The target is large ribosomal subunit protein bL12 from bacteria.

Target sequence: MSNEQTPVEVPDRFKALVDSIEKLSVLDLAELVKVLEAKFGVSAAAPVAMAAPAAGVVSAGDVVEEKSSFNVELAEAGPNKIAVIKAVREVTGKGLKDAKDLVDSAPKVLKEGATKQEAEEMKKKLEEAGAKVNLK

Starting antibody Fv, numbered sequentially along each chain: VH: EVQLVQSGAEVKKPGASVKVSCKASGYSLTYAFIHWVRQAPGQGLEWIGYINLFLGQTTYRRKFQGRVTMTADTSTSTVYMELSSLRSEDTAVYYCARNRYGISPGTLAYWGQGTLVTVSS VL: DVQVTQSPSSLSASVGDRVTITCRSSQSLDEDLSGELLSWYLHKPGKAPQLLIYEASNRASGVPDRFSGSGSGTDFTLTISSLQPEDFATYYCQQEDDNISTFGQGTKVEIK

Predicted complex (target, then binder):
């Protein structure tokens, strides 16, 4: 099953540039944004992707057999407990008292069955506050 | 620059429902808590409830349980508050408000312009 | 639900006066975190409320330094060190408990 047209050669830097220019018309904007994100390690703004039809969203499901559900565990609160408590409130919706109890109980699972995207966002928020987070 | 733009004024009869919209711009709504607060003529601010847009979870003050429903449409960055079984005492300016990232979810850093809802027979 | 009481309910003052408004809640949570639950707002007729102080003592962006907040536990204070013409408004404190927010009844600051 040859699923994609294999380029005659590895995309020539000139061929890739020409293809990128051609992509500016329709679906190329979404694909161009993906390529740029990968190359420069930047996160694309959702509004840029929404300016083109959401065709890029359709291809995300090809890794269906990967683990698609994660438990987000707060492993350690770190040195700034209050900042972590605020982050836990943001990602769990708990009140201040409940969030403090969760942080004091670390290691503690904060959310079971999160999608990969949810789990990574929760991890990012909690780690920005200084916590150590495991995705299981 | 966060902006919360609410739908226009409404006039309703007792027993009807009203649905007020609040459209957010300038920020991601992924972790937003959108609160609703009202002020009746001559009265103070009264908190109604919130919706947590990441979880879809709502919390309402007990007084409004059973009459209020908060929903969101993330594709349009819009939150709705519907209040049913309206009474004349529900006449008020209704505000949406949201927290700011990095401070308490209950701190109302940004406010909509308000929507006057008038309930009269 | 937590009850939140402001004092006074109203006051008259002149430009340049020092004004103090207090907010008392019926319950205190964790002593270390009680301030995290307390905010102060300014409200003028025809305008949306404006956040002044969050987490008991932090001024919101753009708020003049004549506004200050203090307190802990169940007792919190908003102070305006030198009242200005634009400060005649109604002030509210807000406290959270278990994800429920409660506003105080408000303090109206009027020109003398």
């Amino acid at each position: 099953m040859s699923n994609e047209q294999t380029p005659v050669e590895v995309p020539d830097r000139f061929k890739a540039l020409v293809d990128s220019i051609e992509k500016l018309s329709v679906l190329d904007l979404a694909e161009l944004v993906k390529v740029l994100e990968a190359k420069f390690g930047v996160s694309a703004a959702a509004p840029v992707a929404m300016a083109a039809p959401a065709a890029g969203v359709v291809s995300a499901g090809d890794v269906v057999e990967e683990k698609s559900s994660f438990n987000v565990e707060l492993a350690e609160a770190g040195p700034n407990k209050i900042a972590v408590i605020k982050a836990v409130r943001e990602v769990t919706g708990k009140g201040l008292k409940d969030a403090k109890d969760l942080v004091d109980s670390a290691p503690k699972v904060l959310k079971e069955g999160a999608t990969k995207q949810e789990a990574e966002e929760m991890k990012k928020k909690l780690e920005e506050a200084g916590a150590k987070v495991n995705l299981k | 620059e966060v902006q919360l733009v609410q739908s226009g004024a409404e006039v309703k009869k007792p027993g009807a429902s009203v649905k007020v919209s609040c459209k957010a711009s300038g920020y991601s709504l992924t972790y937003a808590f959108i609160h609703w607060v009202r002020q009746a003529p001559g009265q103070g601010l009264e908190w109604i409830g919130y919706i947590n847009l990441f979880l879809g979870q709502t919390t309402y003050r007990r007084k409004f349980q059973g009459r209020v429903t908060m929903t969101a449409d993330t594709s349009t960055s819009t939150v709705y508050m519907e209040l049913s079984s309206l009474r004349s005492e529900d006449t008020a300016v209704y505000y949406c408000a949201r927290n700011r990232y990095g401070i308490s979810p209950g701190t109302l850093a940004y406010w909509g312009q308000g929507t006057l809802v008038t309930v009269s027979s | 639900d937590v009850q939140v009481t402001q004092s006074p309910s109203s006051l008259s003052a002149s430009v340049g006066d020092r004004v103090t408004i207090t907010c008392r809640s019926s319950q205190s949570l964790d002593e270390d975190l009680s301030g995290e639950l307390l905010s102060w707002y300014l409200h003028k007729p025809g305008k949306a409320p404006q956040l002044l102080i969050y987490e008991a003592s932090n001024r919101a962006s753009g708020v003049p330094d004549r506004f200050s907040g203090s307190g802990s536990g169940t007792d919190f204070t908003l102070t305006i060190s030198s009242l200005q013409p634009e400060d005649f408004a109604t002030y509210y404190c807000q406290q959270e408990d278990d994800n429920i927010s409660t506003f105080g009844q408000g303090t109206k600051v009027e020109i003398k």

All structures and binding outcomes here are predictions from modeled complexes, and none is measured.

## Light D98H

Light Asp98, in CDR-L3, lies near another negative charge, the target's Asp98. Changing it to histidine is predicted to destabilize the complex. The mutant cannot be placed reliably on the target, so its contacts offer no explanation. The starting design remains the baseline.

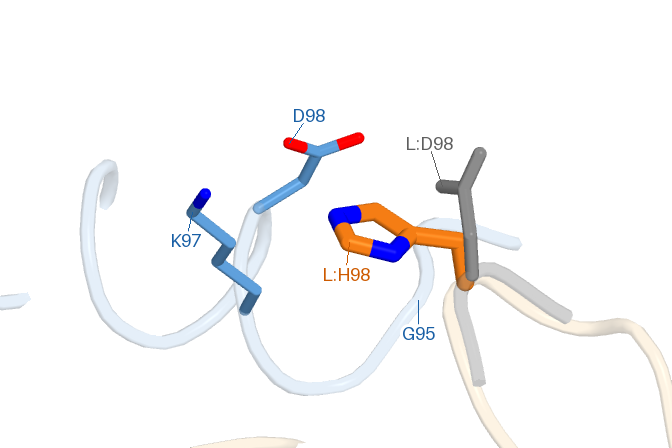
Light D98H is overlaid on the earlier pose, with the old side chain gray, the new one orange, and target Gly95, Lys97 and Asp98 blue. In every panel, a dashed line is a polar contact in that particular model; the text counts only contacts that most of the models share.

## Light E36R

Light Glu36, in CDR-L1, forms a salt bridge with target Lys86. With arginine here, computed binding goes down. The new arrangement is uncertain, although repulsion from the lysine is a plausible cause.

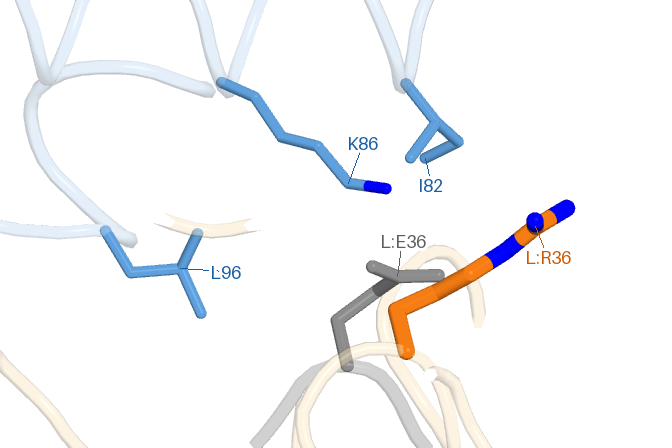
Light E36R is shown with target Ile82, Lys86 and Leu96.

## Light D98Y

Tyrosine replaces light Asp98, removing the like charge beside target Asp98. This mutant is expected to be a weaker binder, and its position on the target is unresolved. Since histidine also does worse, a bulky ring may cost more here than relief from repulsion gains.

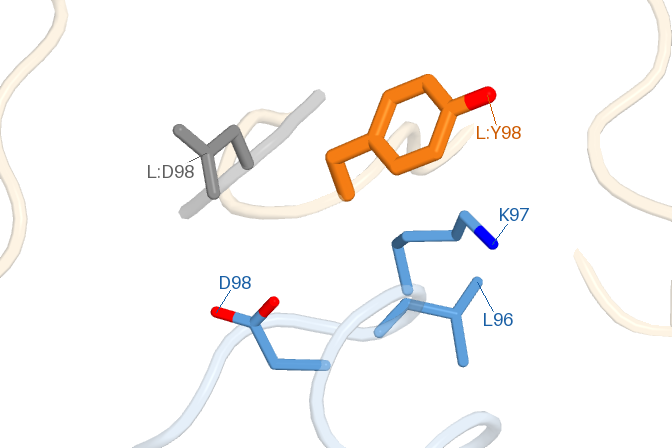
Light D98Y appears beside target Leu96, Lys97 and Asp98.

## Heavy Y31F

Heavy Tyr31, in CDR-H1, rests against the target's helical residues Val91, Glu121 and Lys125. Phenylalanine keeps the ring and drops the hydroxyl. The mutant is predicted to bind much more tightly and becomes the baseline.

Phe31 retains those contacts and adds target Glu90 and Met122, while the backbone of heavy Gly102 gains a hydrogen bond to target Lys86. Burying a hydroxyl without a partner is costly, so its removal probably lets the ring settle against the nonpolar valine and methionine.

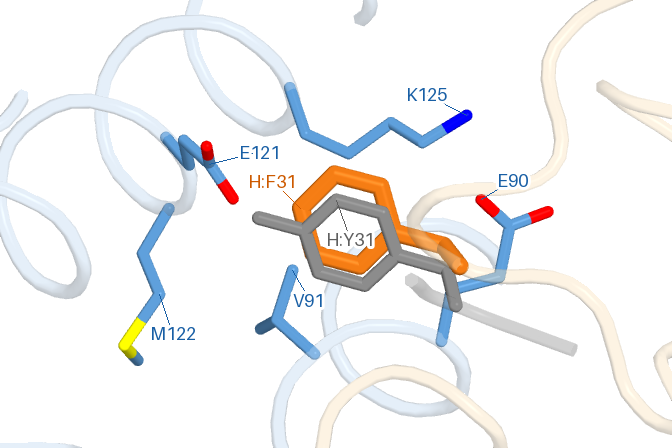
Heavy Y31F is shown among target Glu90, Val91, Glu121, Met122 and Lys125.

## Light E96Y

Light Glu96, in CDR-L3, makes a salt bridge with target Arg89. Tyrosine in its place is predicted to be highly damaging. It hydrogen-bonds to the backbone of target Gly93 instead, and heavy Phe31 and Phe33 lose contact with target Glu90. New packing elsewhere apparently cannot make up for the lost charge pair.

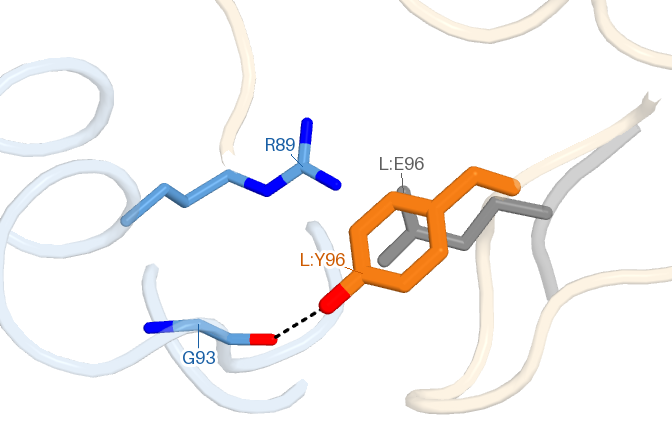
Light E96Y is overlaid on the new pose, near target Arg89 and Gly93.

## Light E96Q

Glutamine preserves the shape of light Glu96 but lacks the charge that pairs with target Arg89. Computed binding falls sharply. Gln96 only grazes the arginine, and light Asn99 loses its hydrogen bonds to target Arg89 and Gly93. Together with the tyrosine mutant, this suggests that the charge itself matters.

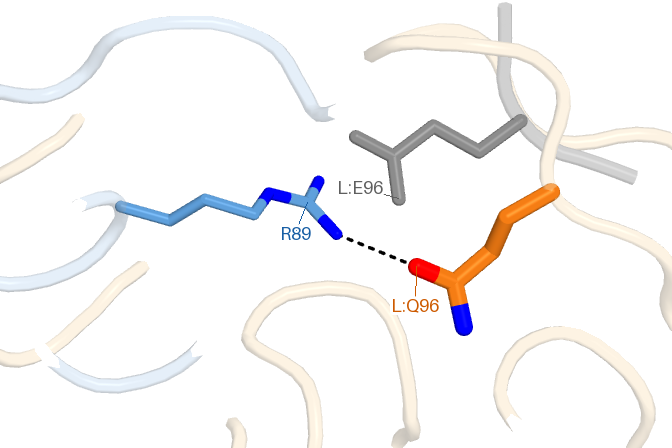
Light E96Q is drawn with target Arg89.

## Heavy F31Q

Heavy Phe31, which touches target Glu90, Val91, Glu121, Met122 and Lys125, becomes glutamine. The change is predicted to destabilize the complex greatly. Of those partners only Lys125 remains, probably because a flexible polar side chain cannot supply the ring's broad nonpolar face.

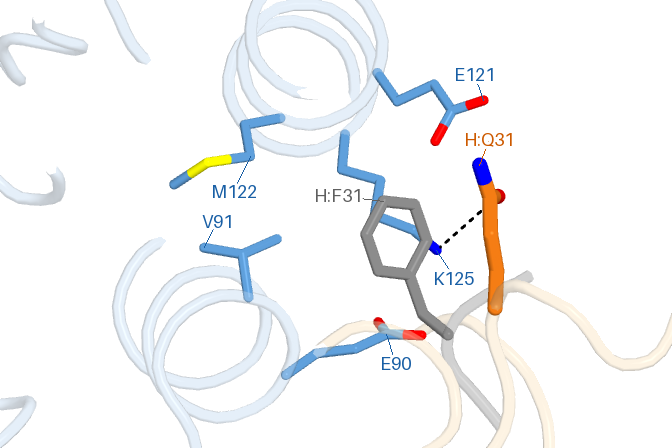
Heavy F31Q appears with target Glu90, Val91, Glu121, Met122 and Lys125.

## Light E55V

Light Glu55, in CDR-L2, forms a salt bridge with target Lys86. The valine mutant is expected to be a far weaker binder. Val55 makes no lasting contact with the target, and the bond from heavy Gly102 to Lys86 also disappears. The glutamate may both attract the lysine and hold it in position.

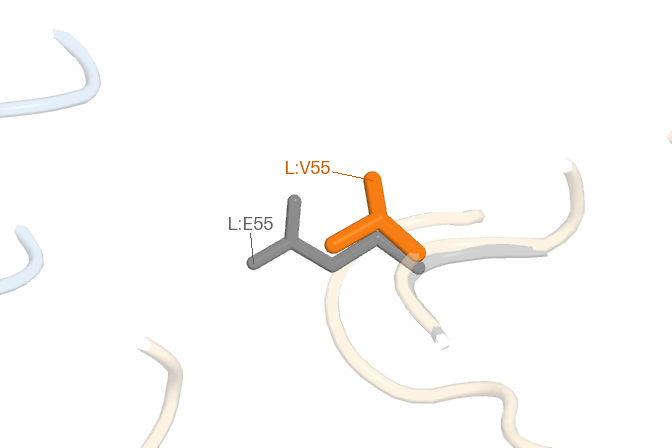
Light E55V is overlaid on the new pose, with no target residue near enough to draw.

## Heavy S104D

Heavy Ser104, in CDR-H3, hydrogen-bonds to target Arg89. With aspartate here, the antibody is predicted to bind much more weakly. Asp104 does form a salt bridge with Arg89, but light Asn99 loses its bonds to target Arg89 and Gly93, as does heavy Gly102 to target Lys86. The arginine already pairs with light Glu96, so another acid may disturb an established network.

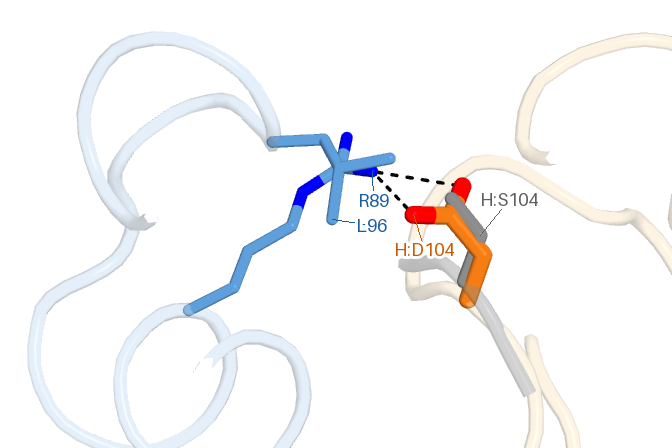
Heavy S104D is overlaid on the new pose, beside target Arg89 and Leu96.

## Heavy F31P

Proline replaces heavy Phe31, whose ring covers the patch around target Val91 and Met122. Computed binding drops steeply. Pro31 merely brushes target Glu121, and heavy Phe54 loses contact with target Glu118. Proline is probably too short to cover the patch and may also distort the loop.

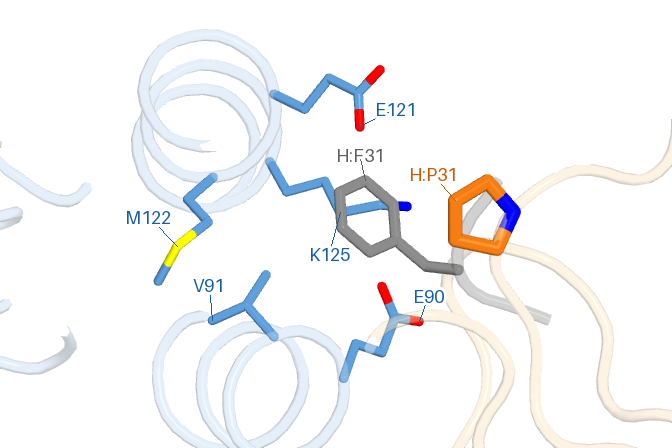
Heavy F31P is shown with target Glu90, Val91, Glu121, Met122 and Lys125.

## Heavy P105D

Heavy Pro105, in CDR-H3, lies against target Arg89. The change to aspartate is predicted to be severely damaging. Despite its complementary charge, Asp105 hardly reaches the arginine, and the hydrogen bonds from heavy Ser104 to target Arg89 and heavy Gly102 to target Lys86 are lost. Proline likely provides both a packing surface and a constraint on loop shape.

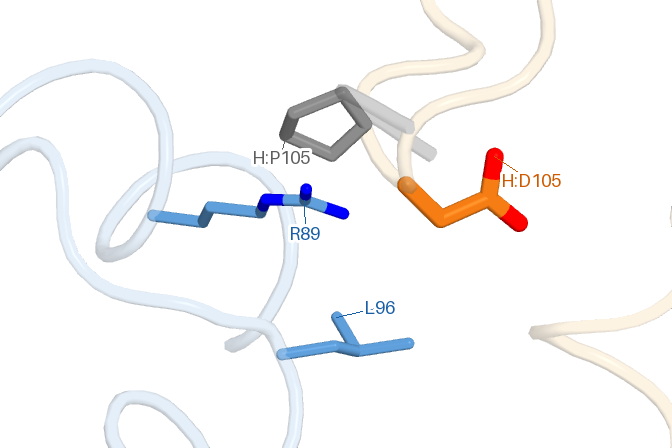
Heavy P105D is overlaid on the new pose, with target Arg89 and Leu96.

## Light E55N

Light Glu55, the salt-bridge partner of target Lys86, becomes the shorter, neutral asparagine. This mutant is predicted to bind far more weakly. Asn55 makes only marginal contact with Lys86, and heavy Gly102 again loses its bond to that lysine. Neither valine nor a polar amide substitutes, which points to a need for glutamate's charge, its reach, or both.

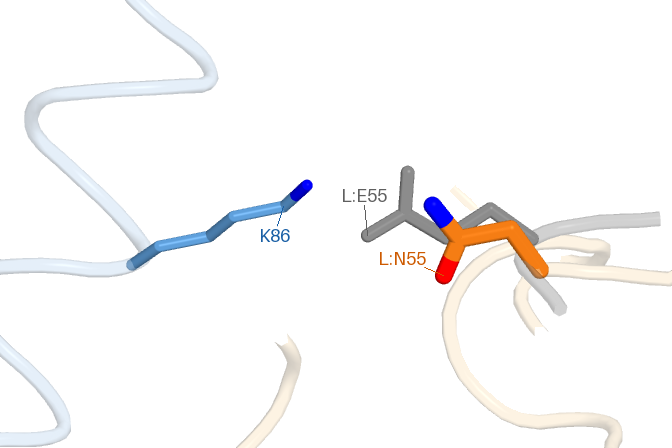
Light E55N is drawn with target Lys86.

## Light S101A

Light Ser101, in CDR-L3, has no consistent contact with the target. Trimming it to alanine is predicted to destabilize the complex. Alanine makes no such contact either, although light Leu33 parts from target Ile82. The contacts give no direct explanation, and the effect may pass through loop shape.

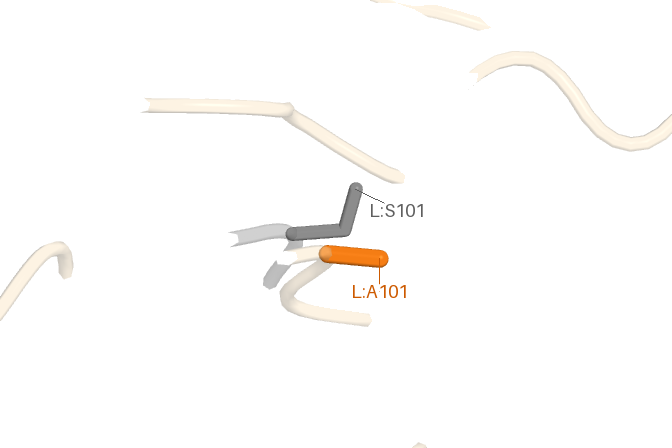
Light S101A is shown with no target residue close enough to draw.

## Light E36L

In the baseline, which still carries only heavy Y31F, light Glu36 leans against target Lys86. Changing it to leucine is predicted to be advantageous, and this mutant becomes the baseline.

Leu36 meets target Ile82 and Leu96, while heavy Ser104 gives up its hydrogen bond to target Arg89. The nonpolar packing probably outweighs that loss, especially as light Glu55 can still pair with Lys86. A hydrophobic patch beside a lysine would also account for arginine's poor showing here.

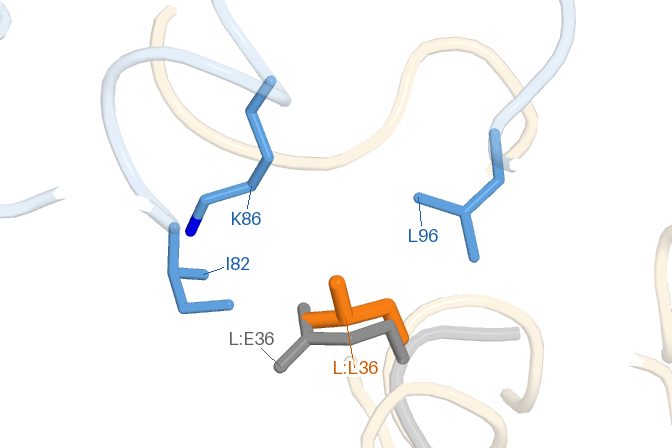
Light E36L appears with target Ile82, Lys86 and Leu96.

## Heavy L55K

Heavy Leu55, in CDR-H2, sits against target Thr92. With lysine in its place, computed binding goes down, so leucine stays. Lys55 comes near target Lys111, and the change likely trades useful packing for repulsion between positive charges.

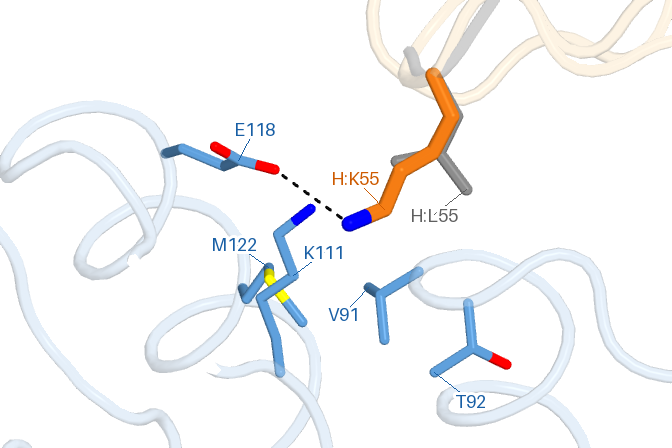
Heavy L55K is overlaid on the new pose, among target Val91, Thr92, Lys111, Glu118 and Met122.

## Heavy N52Q

Heavy Asn52, in CDR-H2, makes only glancing contact with target Glu90 and Gly93. Glutamine, longer by one methylene, is predicted to stabilize the complex, and the change is kept.

Gln52 hydrogen-bonds to the backbone of target Glu90. Heavy Tyr101 also comes to rest on Glu90, although light Leu36 loses contact with target Leu96. The extra length probably brings the amide within bonding distance.

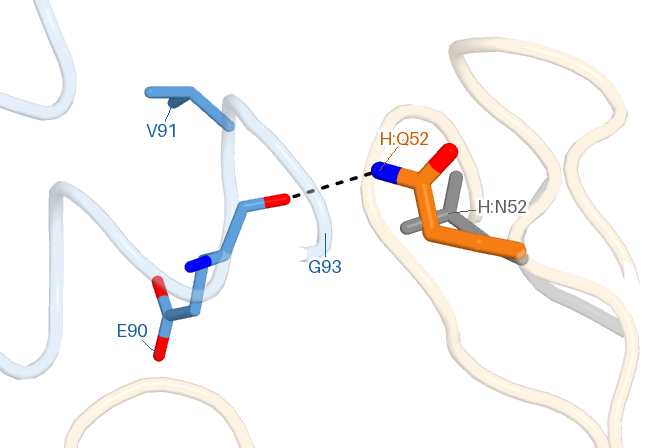
Heavy N52Q is shown with target Glu90, Val91 and Gly93.

## The resulting design

The best design carries heavy Y31F + heavy N52Q + light E36L. It is predicted to bind much more tightly than the start, and its interface is modeled with confidence.

Final sequence: VH: EVQLVQSGAEVKKPGASVKVSCKASGYSLTFAFIHWVRQAPGQGLEWIGYIQLFLGQTTYRRKFQGRVTMTADTSTSTVYMELSSLRSEDTAVYYCARNRYGISPGTLAYWGQGTLVTVSS VL: DVQVTQSPSSLSASVGDRVTITCRSSQSLDEDLSGLLLSWYLHKPGKAPQLLIYEASNRASGVPDRFSGSGSGTDFTLTISSLQPEDFATYYCQQEDDNISTFGQGTKVEIK

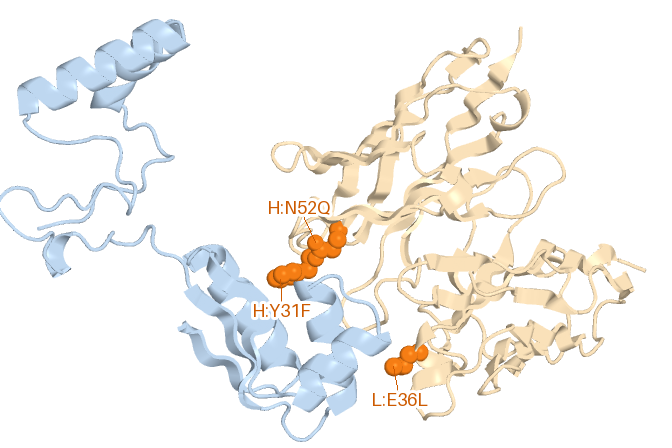
The whole final complex shows the target in pale blue and the binder in pale orange, with side chains that differ from the start as orange spheres.

On the heavy chain, the predictions favor a nonpolar aromatic ring at position 31, against target Val91 and Met122, and an amide at 52 long enough to reach the backbone of target Glu90. They also favor keeping heavy Leu55 against target Thr92, and heavy Ser104 and Pro105 near target Arg89. On the light chain, they favor glutamates at 55 and 96, paired with target Lys86 and Arg89, and a hydrophobic side chain at 36, beside target Ile82.

The predictions argue against neutralizing either glutamate, removing the ring at heavy 31, or putting positive charge near target lysines at light 36 or heavy 55. They also disfavor extra acids at heavy 104 or 105, rings at light 98, and loss of the hydroxyl at light 101. Overall, they favor preserving the central salt bridges while refining the fit around them.